The target is an Hpt domain-containing protein from Jannaschia.

Target sequence: MIDRSRIEELQQEIGTDDLSFIVSVYLDEARTTLDQMAQGLSAEDYARAAHFLRSGALNIGLSGIAVLAAQMVSEIAANLYIAQPISAVRLGEVLDQTMAELEAISAVA

Starting binder sequence: MSREEIRRRLKAVSYLLFRLHGVKDEEIRRRAERAIDEAAERASAESIRAVKELFFRYFPPDLDPDGLFSKIIRRLIEEVEA

The predicted pose of the binder on its target:
Amino acid sequence: MIDRSRIEELQQEIGTDDLSFIVSVYLDEARTTLDQMAQGLSAEDYARAAHFLRSGALNIGLSGIAVLAAQMVSEIAANLYIAQPISAVRLGEVLDQTMAELEAISAVA
Amino acid sequence: MSREEIRRRLKAVSYLLFRLHGVKDEEIRRRAERAIDEAAERASAESIRAVKELFFRYFPPDLDPDGLFSKIIRRLIEEVEA
């Protein structure tokens, strides 16, 4: 779920504590996005969610979330029926696994 | 939140933005460093917002109202005002 090479590089360049802060802000916002998806999103808000998730995940090396967000973008482009997107359930699983992997390498407090 | 924590976190954000976009212009880097130093010195919401405004001119795709950088800046301001 994580790009260890990118995260180790960032830990070296900006420090473990400061990277942990950035990652924690992203994950808090991603969890808020998940809650909104579970309640239902308009097509516009779903697109905003996909953009935020993908951009942040690519920036900080959260490859599992980046892959899932790319699938959300593909669903929008294909004009798929997304009243009950499978990506919302999967996002919760990917977030949990991503946090576990980050904690295992001490990238988050 | 200490002034040194503000400085380090803003420098971390600038590192991510400059690295991602491959910015090598020394003038842009110097302006960023001065703005970050001022924000750390003043430790105020206004000065931290000035860093955001400076970076918005250089990195628009990553600094939209819902982008990660904007959310980090909002979190820092909340901690300074708490």

Every structure and every effect on binding described here comes from computation, not experiment.

The first mutant combines p.Arg9Met and p.Arg19Glu, and its predicted affinity is much lower than that of the starting design, which remains the current lead. In binder helix 1, Met9 lies against target Asp18, Phe21 and Ile22 but cannot keep arginine's salt bridge to Asp18. Glu19 trades a salt bridge with target Glu9 for one with Arg6, leaving it beside a like charge as before. Binder Ile72 and Leu76 also lose touch with target Phe21. The lost bridge and packing may both matter, but the mutations cannot be judged separately.

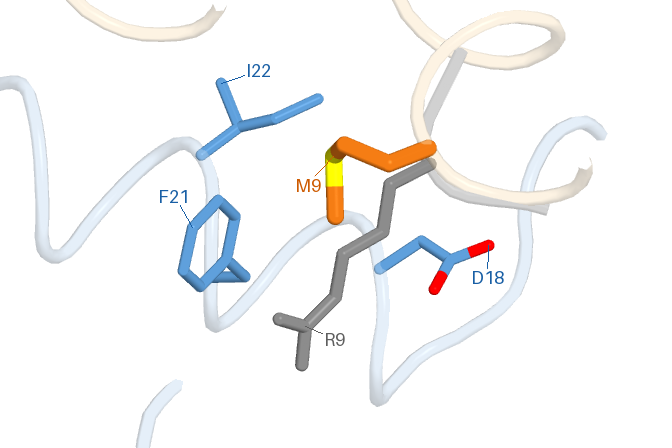
The p.Arg9Met site near target Asp18, Phe21 and Ile22, with the old side chain gray, the new one orange and target residues blue. Each close-up shows one of several predicted models, with close polar atoms joined by dashes; a bond that most other predictions lack is treated as absent in the text.

In helix 4, p.Leu76Tyr is predicted to weaken binding and is not kept. Tyrosine rests on target Phe21 as leucine does, but binder Ile72 loses that ring and binder Arg9 loses its bridge to target Asp18. The bulkier side chain may disturb its neighbours' fit.

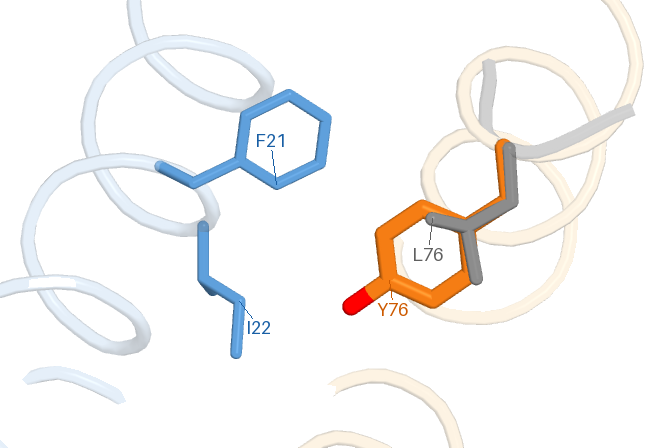
The p.Leu76Tyr substitution beside target Phe21 and Ile22.

Pairing p.Ile72Thr with p.Arg75Glu greatly reduces predicted binding, and the mutant cannot be placed reliably on the target. In the current lead, Ile72 covers target Phe21, Ile22 and Val25, while Arg75 lies along Phe21 and Val25 and pairs with Asp28. A polar threonine on this hydrophobic patch and a glutamate near an aspartate are both plausible liabilities.

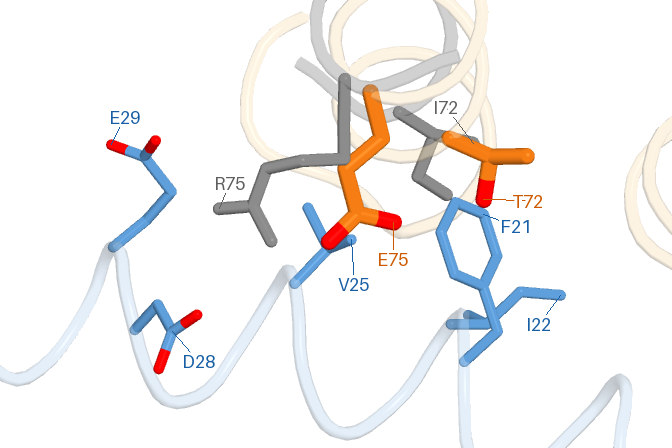
The p.Ile72Thr and p.Arg75Glu mutant laid onto the earlier pose, with target Phe21, Ile22, Val25, Asp28 and Glu29.

With p.Leu20Gln in helix 1, predicted binding is improved, and this mutant becomes the current lead. Leucine only grazes target Asn59, whereas glutamine forms a hydrogen bond with it. An amide appears to suit this polar part of the surface better than a hydrocarbon side chain.

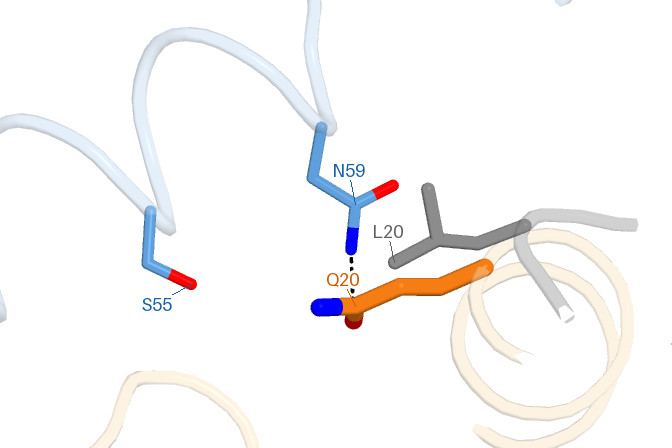
The p.Leu20Gln substitution with target Ser55 and Asn59.

Predicted binding is essentially unchanged by p.Arg9Lys, so arginine stays. In the current lead, Arg9 contacts only target Phe21. Lysine keeps that contact and adds a salt bridge to target Asp18, although binder Ile72 slips off Phe21. Either long, positive side chain seems acceptable.

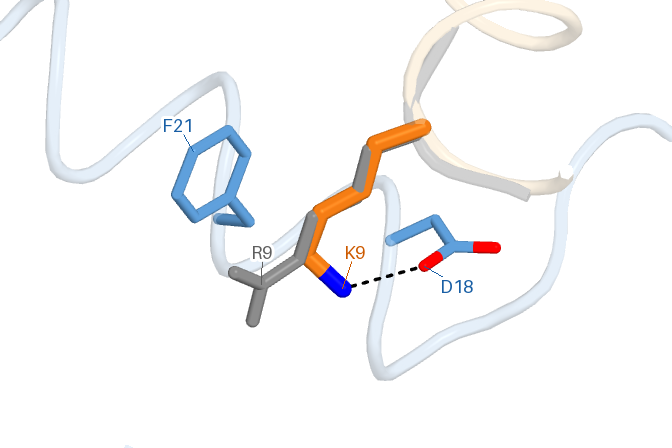
The p.Arg9Lys substitution with target Asp18 and Phe21.

The predicted effect of p.Ile72Asp is strongly negative, and the mutation is discarded. No dependable pose emerges, so its contacts are unknown. Burying a carboxylate where isoleucine meets target Phe21, Ile22 and Val25 would strip it of water without supplying a partner, which probably explains the loss.

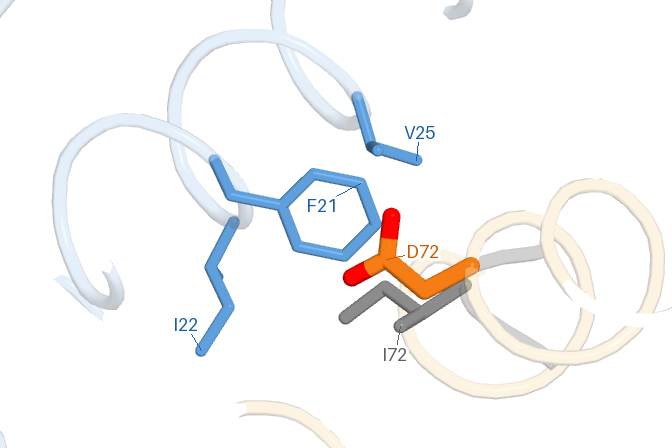
The p.Ile72Asp mutant laid onto the earlier pose, with target Phe21, Ile22 and Val25.

For p.Leu16Phe together with p.Arg19Ser, predicted affinity is lower, and neither is retained. Phe16 keeps target Ile22 but leaves Leu10 for Asn59 and Ile60. The short Ser19 hardly reaches target Arg6 and gives up the salt bridge to Glu9. Either the shifted packing or the lost charge pair could be responsible.

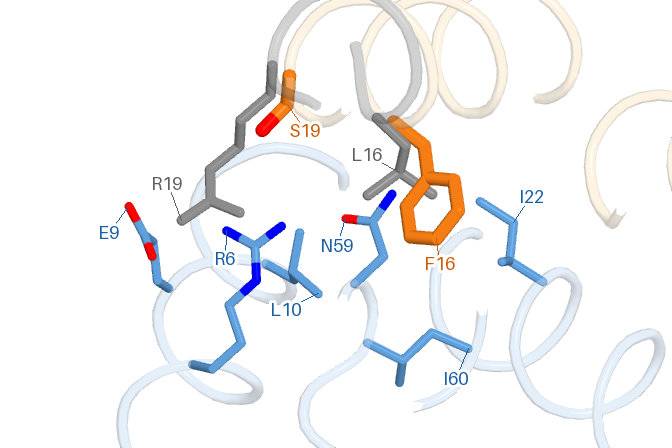
The p.Leu16Phe and p.Arg19Ser substitutions among target Arg6, Glu9, Leu10, Ile22, Asn59 and Ile60.

Two helix 4 mutations, p.Ile72Val and p.Glu79Leu, are together predicted to strengthen binding, and both enter the current lead. Valine holds target Ile22 and Val25 but releases Phe21, while Leu79 settles against that ring, which glutamate only brushes. Binder Leu16 gains target Asn59, binder Arg19 gains Leu10, and the Gln20 hydrogen bond moves from target Asn59 to Ser55. Hydrophobic cover may now be better distributed, though neither mutation can take the credit alone.

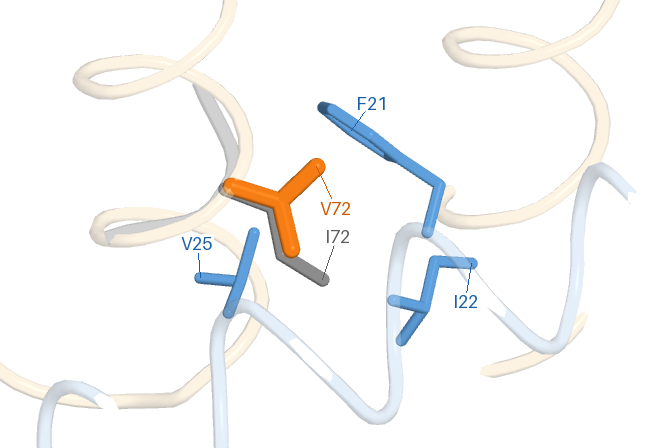
The p.Ile72Val site with target Phe21, Ile22 and Val25.

Predicted binding falls sharply with p.Val72Thr and p.Leu76Phe, and the pair is dropped. Threonine resembles valine in size but carries a hydroxyl, and it loses the packing against target Ile22 and Val25, only skimming Phe21 and Val25. Phe76 still meets target Phe21. Both mutations echo earlier setbacks, namely polarity at 72 and an aromatic ring at 76, so both may contribute.

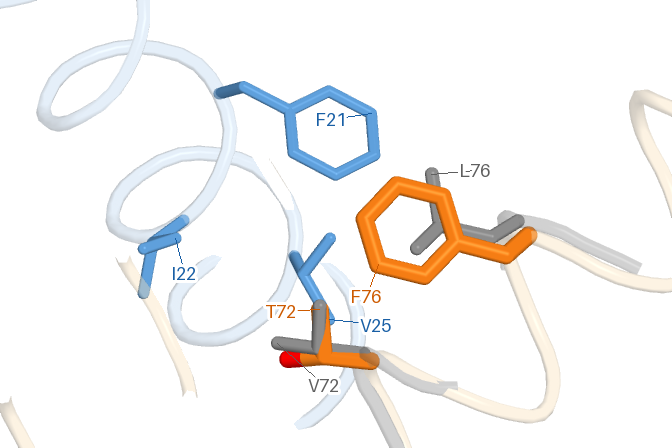
The p.Val72Thr and p.Leu76Phe substitutions with target Phe21, Ile22 and Val25.

The mutation p.Glu5Ile has a neutral predicted effect and is not adopted. Neither side chain at this helix 1 position makes lasting contact with the target, so the added hydrophobicity has no evident partner.

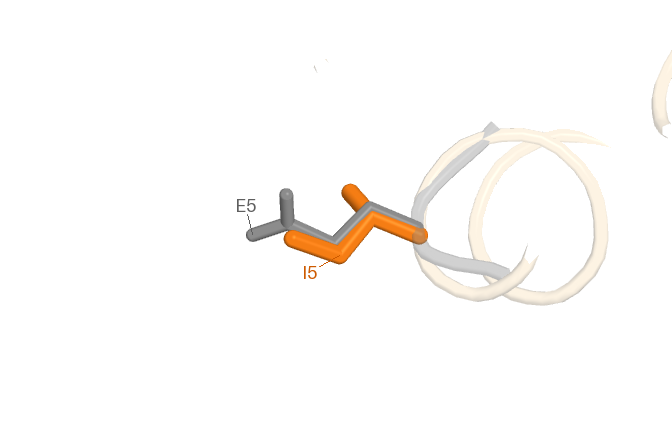
The p.Glu5Ile site, with no target residue close enough to draw.

Combining p.Arg8Ser and p.Gly67Ser leaves predicted affinity about level, and the current lead stands. In helix 1, Ser8 replaces arginine's packing and salt bridge at target Asp18 with a hydrogen bond. Loop residue 67 only skirts target Phe52 in either form. Elsewhere, binder Leu68 gains target Ile60 and binder Arg74 loses its bridge to Glu29, among other shifts that may offset one another.

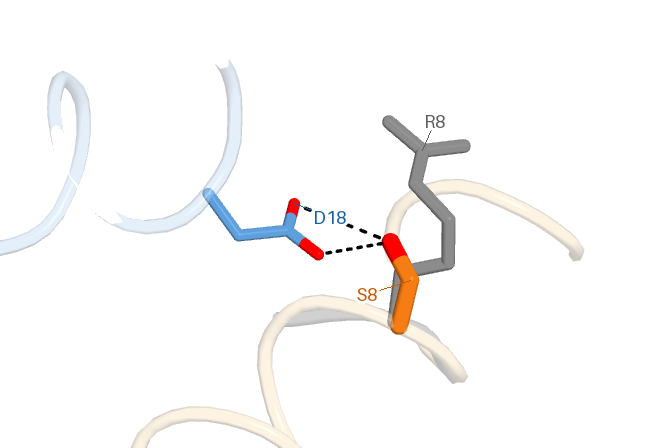
The p.Arg8Ser site with target Asp18.

In helix 2, p.Asp37Glu makes no appreciable difference to predicted binding and is left out. It preserves the charge at a position where neither residue steadily touches the target.

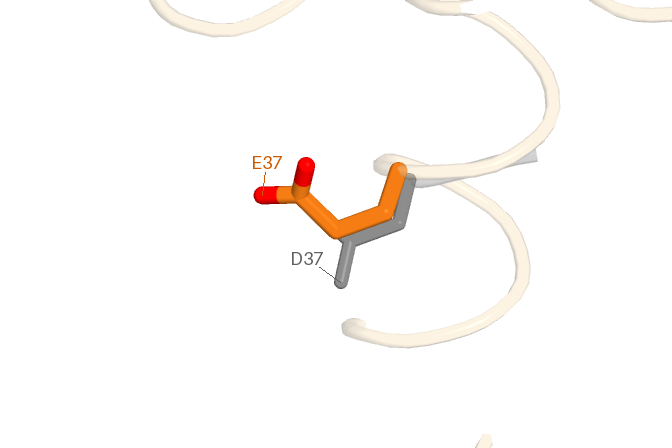
The p.Asp37Glu site, with no target residue within drawing range.

The mutant carrying p.Pro65Asp and p.Leu68Pro has much the same predicted affinity as the current lead and does not replace it. Loop residue 65 stays clear of the target. In helix 4, Pro68 keeps target Tyr26 and exchanges Ile22 for Phe52, Ser55 and Gly56. Target Ser55 now forms a hydrogen bond with binder Asp62, and binder Gln20 returns to Asn59. This region seems to accommodate more than one arrangement.

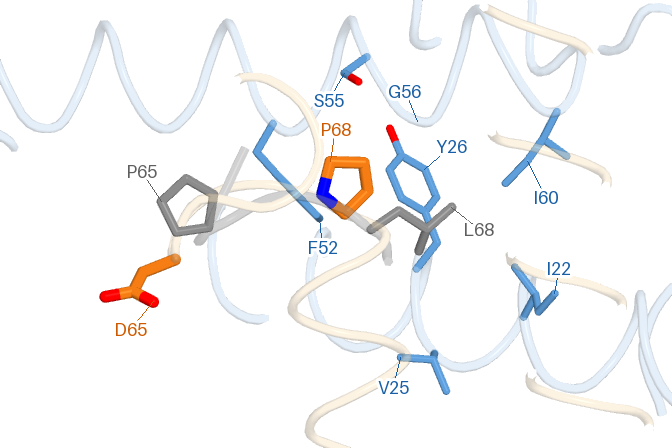
The p.Pro65Asp and p.Leu68Pro substitutions with target Ile22, Val25, Tyr26, Phe52, Ser55, Gly56 and Ile60.

Predicted binding is reduced when p.Arg9Lys accompanies p.Ala12Met, and both are set aside. Lys9 preserves arginine's contacts with target Asp18 and Phe21. Met12 extends beyond alanine's partner, target Ile14, to Asp18, but binder Leu16 loses Leu10, Ile22 and Asn59 on the target. Since lysine alone is neutral in the previous lead, methionine is the likelier cause, perhaps by holding helix 1 away from the surface.

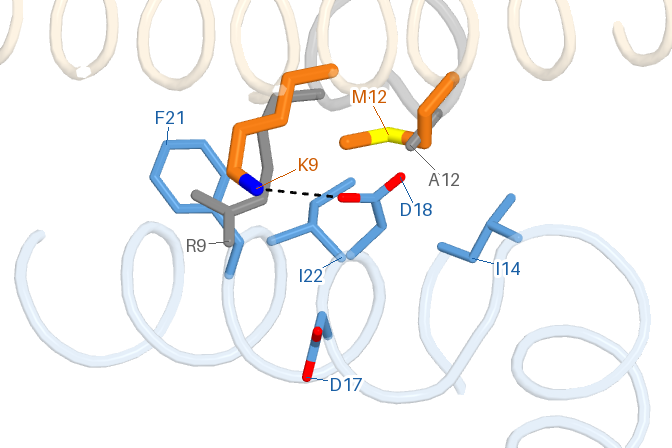
The p.Arg9Lys and p.Ala12Met substitutions with target Ile14, Asp17, Asp18, Phe21 and Ile22.

With p.Arg8Asn, predicted binding is effectively unchanged, and the current lead keeps arginine. Asparagine forfeits the salt bridge and scarcely reaches target Asp18, while binder Gln20 gains a hydrogen bond to target Asn59. As with serine, the bridge from position 8 appears dispensable.

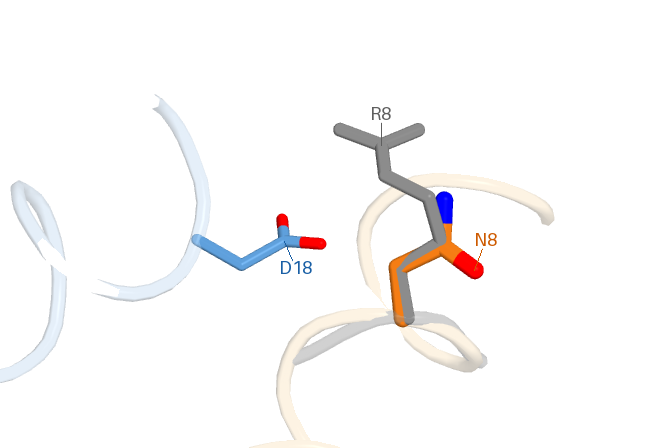
The p.Arg8Asn substitution beside target Asp18.

Restoring two starting residues through p.Gln20Leu and p.Val72Ile is predicted to weaken binding greatly, so Gln20 and Val72 stay. Leu20 cannot make the hydrogen bond to target Ser55. Ile72 touches target Ile22 and Val25 just as valine does, but binder Leu68 loses Ile22 and binder Arg74 loses Glu29. The result agrees with the earlier benefit of glutamine, although isoleucine may contribute. Leu79, still present, is not enough to sustain the predicted gain.

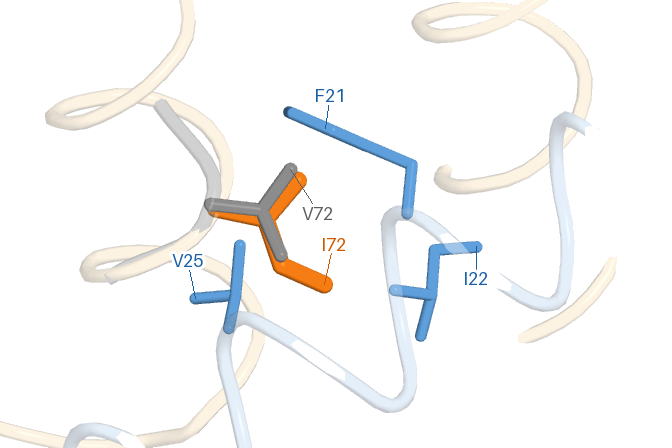
The p.Val72Ile site with target Phe21, Ile22 and Val25.

On its own, p.Ala12Tyr has a large negative predicted effect and is rejected. Tyrosine reaches target Leu10 as well as Ile14, but binder Tyr15 loses target Glu13 and Ile14, and binder Leu16 loses Leu10. Like methionine, it seems to gain a contact at its neighbours' expense, suggesting that this position has little spare room.

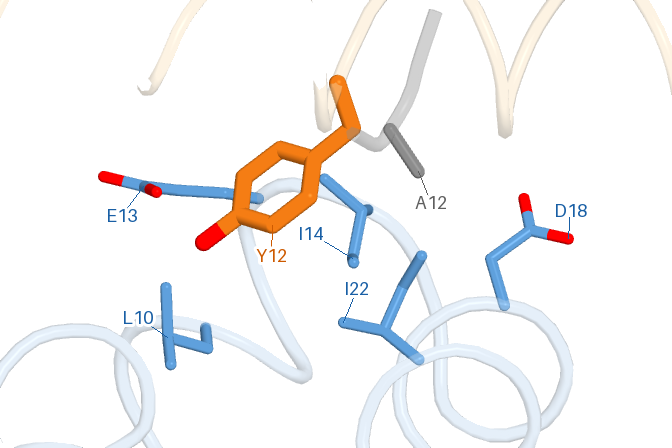
The p.Ala12Tyr substitution among target Leu10, Glu13, Ile14, Asp18 and Ile22.

Predicted affinity holds roughly steady with p.Tyr15His and p.Arg19Asp, which are not carried forward. His15 maintains the packing on target Glu13 and Ile14 and adds a hydrogen bond to Glu13. Asp19 gives up arginine's packing and its bridge to target Glu9, pairing with Arg6 while lying near the negative Glu13. With both charges nearby, position 19 can apparently find a partner with either sign. This hints that methionine at 9 is the greater problem in the first mutant, though the backgrounds differ.

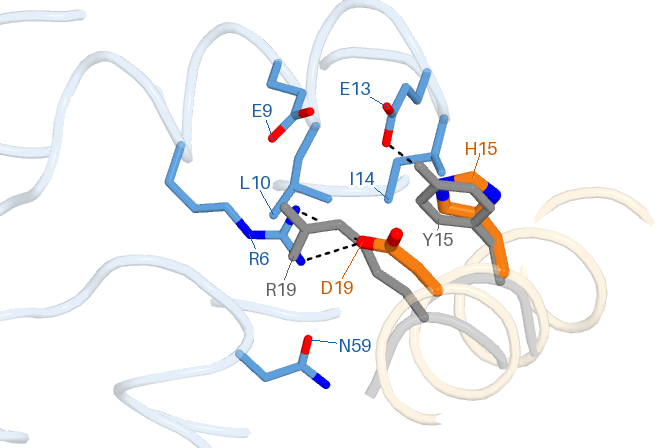
The p.Tyr15His and p.Arg19Asp substitutions with target Arg6, Glu9, Leu10, Glu13, Ile14 and Asn59.

For p.Arg74Phe in helix 4, the predicted effect is negligible, and the current lead is retained. Phenylalanine loses the salt bridge to target Glu29 and finds no steady contact of its own. The bridge may be expendable because binder Lys71 also pairs with Glu29.

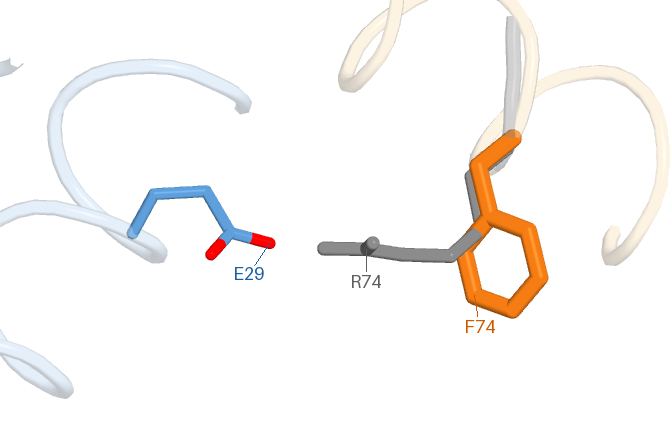
The p.Arg74Phe substitution near target Glu29.

The best design overall carries p.Leu20Gln, p.Ile72Val and p.Glu79Leu. Its interface is modelled with confidence, and its predicted affinity is much higher than that of the starting binder.

Final binder sequence: MSREEIRRRLKAVSYLLFRQHGVKDEEIRRRAERAIDEAAERASAESIRAVKELFFRYFPPDLDPDGLFSKVIRRLIELVEA

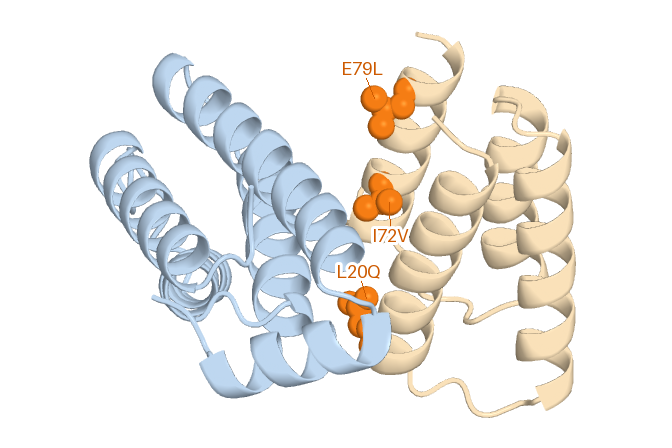
The final complex, with the target pale blue, the binder pale orange and side chains that differ from the start as orange spheres.

For this target, the predictions favor aliphatic cover over the patch formed by Phe21, Ile22 and Val25. Binder helix 4 supplies it through Val72, Leu76 and Leu79, with Leu68 extending to target Tyr26. Polar or charged residues at 72 and aromatic rings at 76 are best avoided, although only aspartate at 72 and tyrosine at 76 are tested alone. Binder Lys71 and Arg75 border the patch and pair with target Glu29 and Asp28, but their individual worth is not established.

On binder helix 1, the predictions favor a small residue at 12 against target Ile14, where bulk appears to dislodge neighbours. They also support keeping leucine at 16 against target Leu10 and Ile22, and a long positive residue at 9 near Asp18 and Phe21, though the unfavorable replacements at both come from double mutants. Position 20 is better served by glutamine, able to form a hydrogen bond with target Ser55 or Asn59, than by leucine. The salt bridges from binder positions 8 and 74 appear optional, and the mutations tried at 5 and 37, away from the interface, bring no predicted benefit.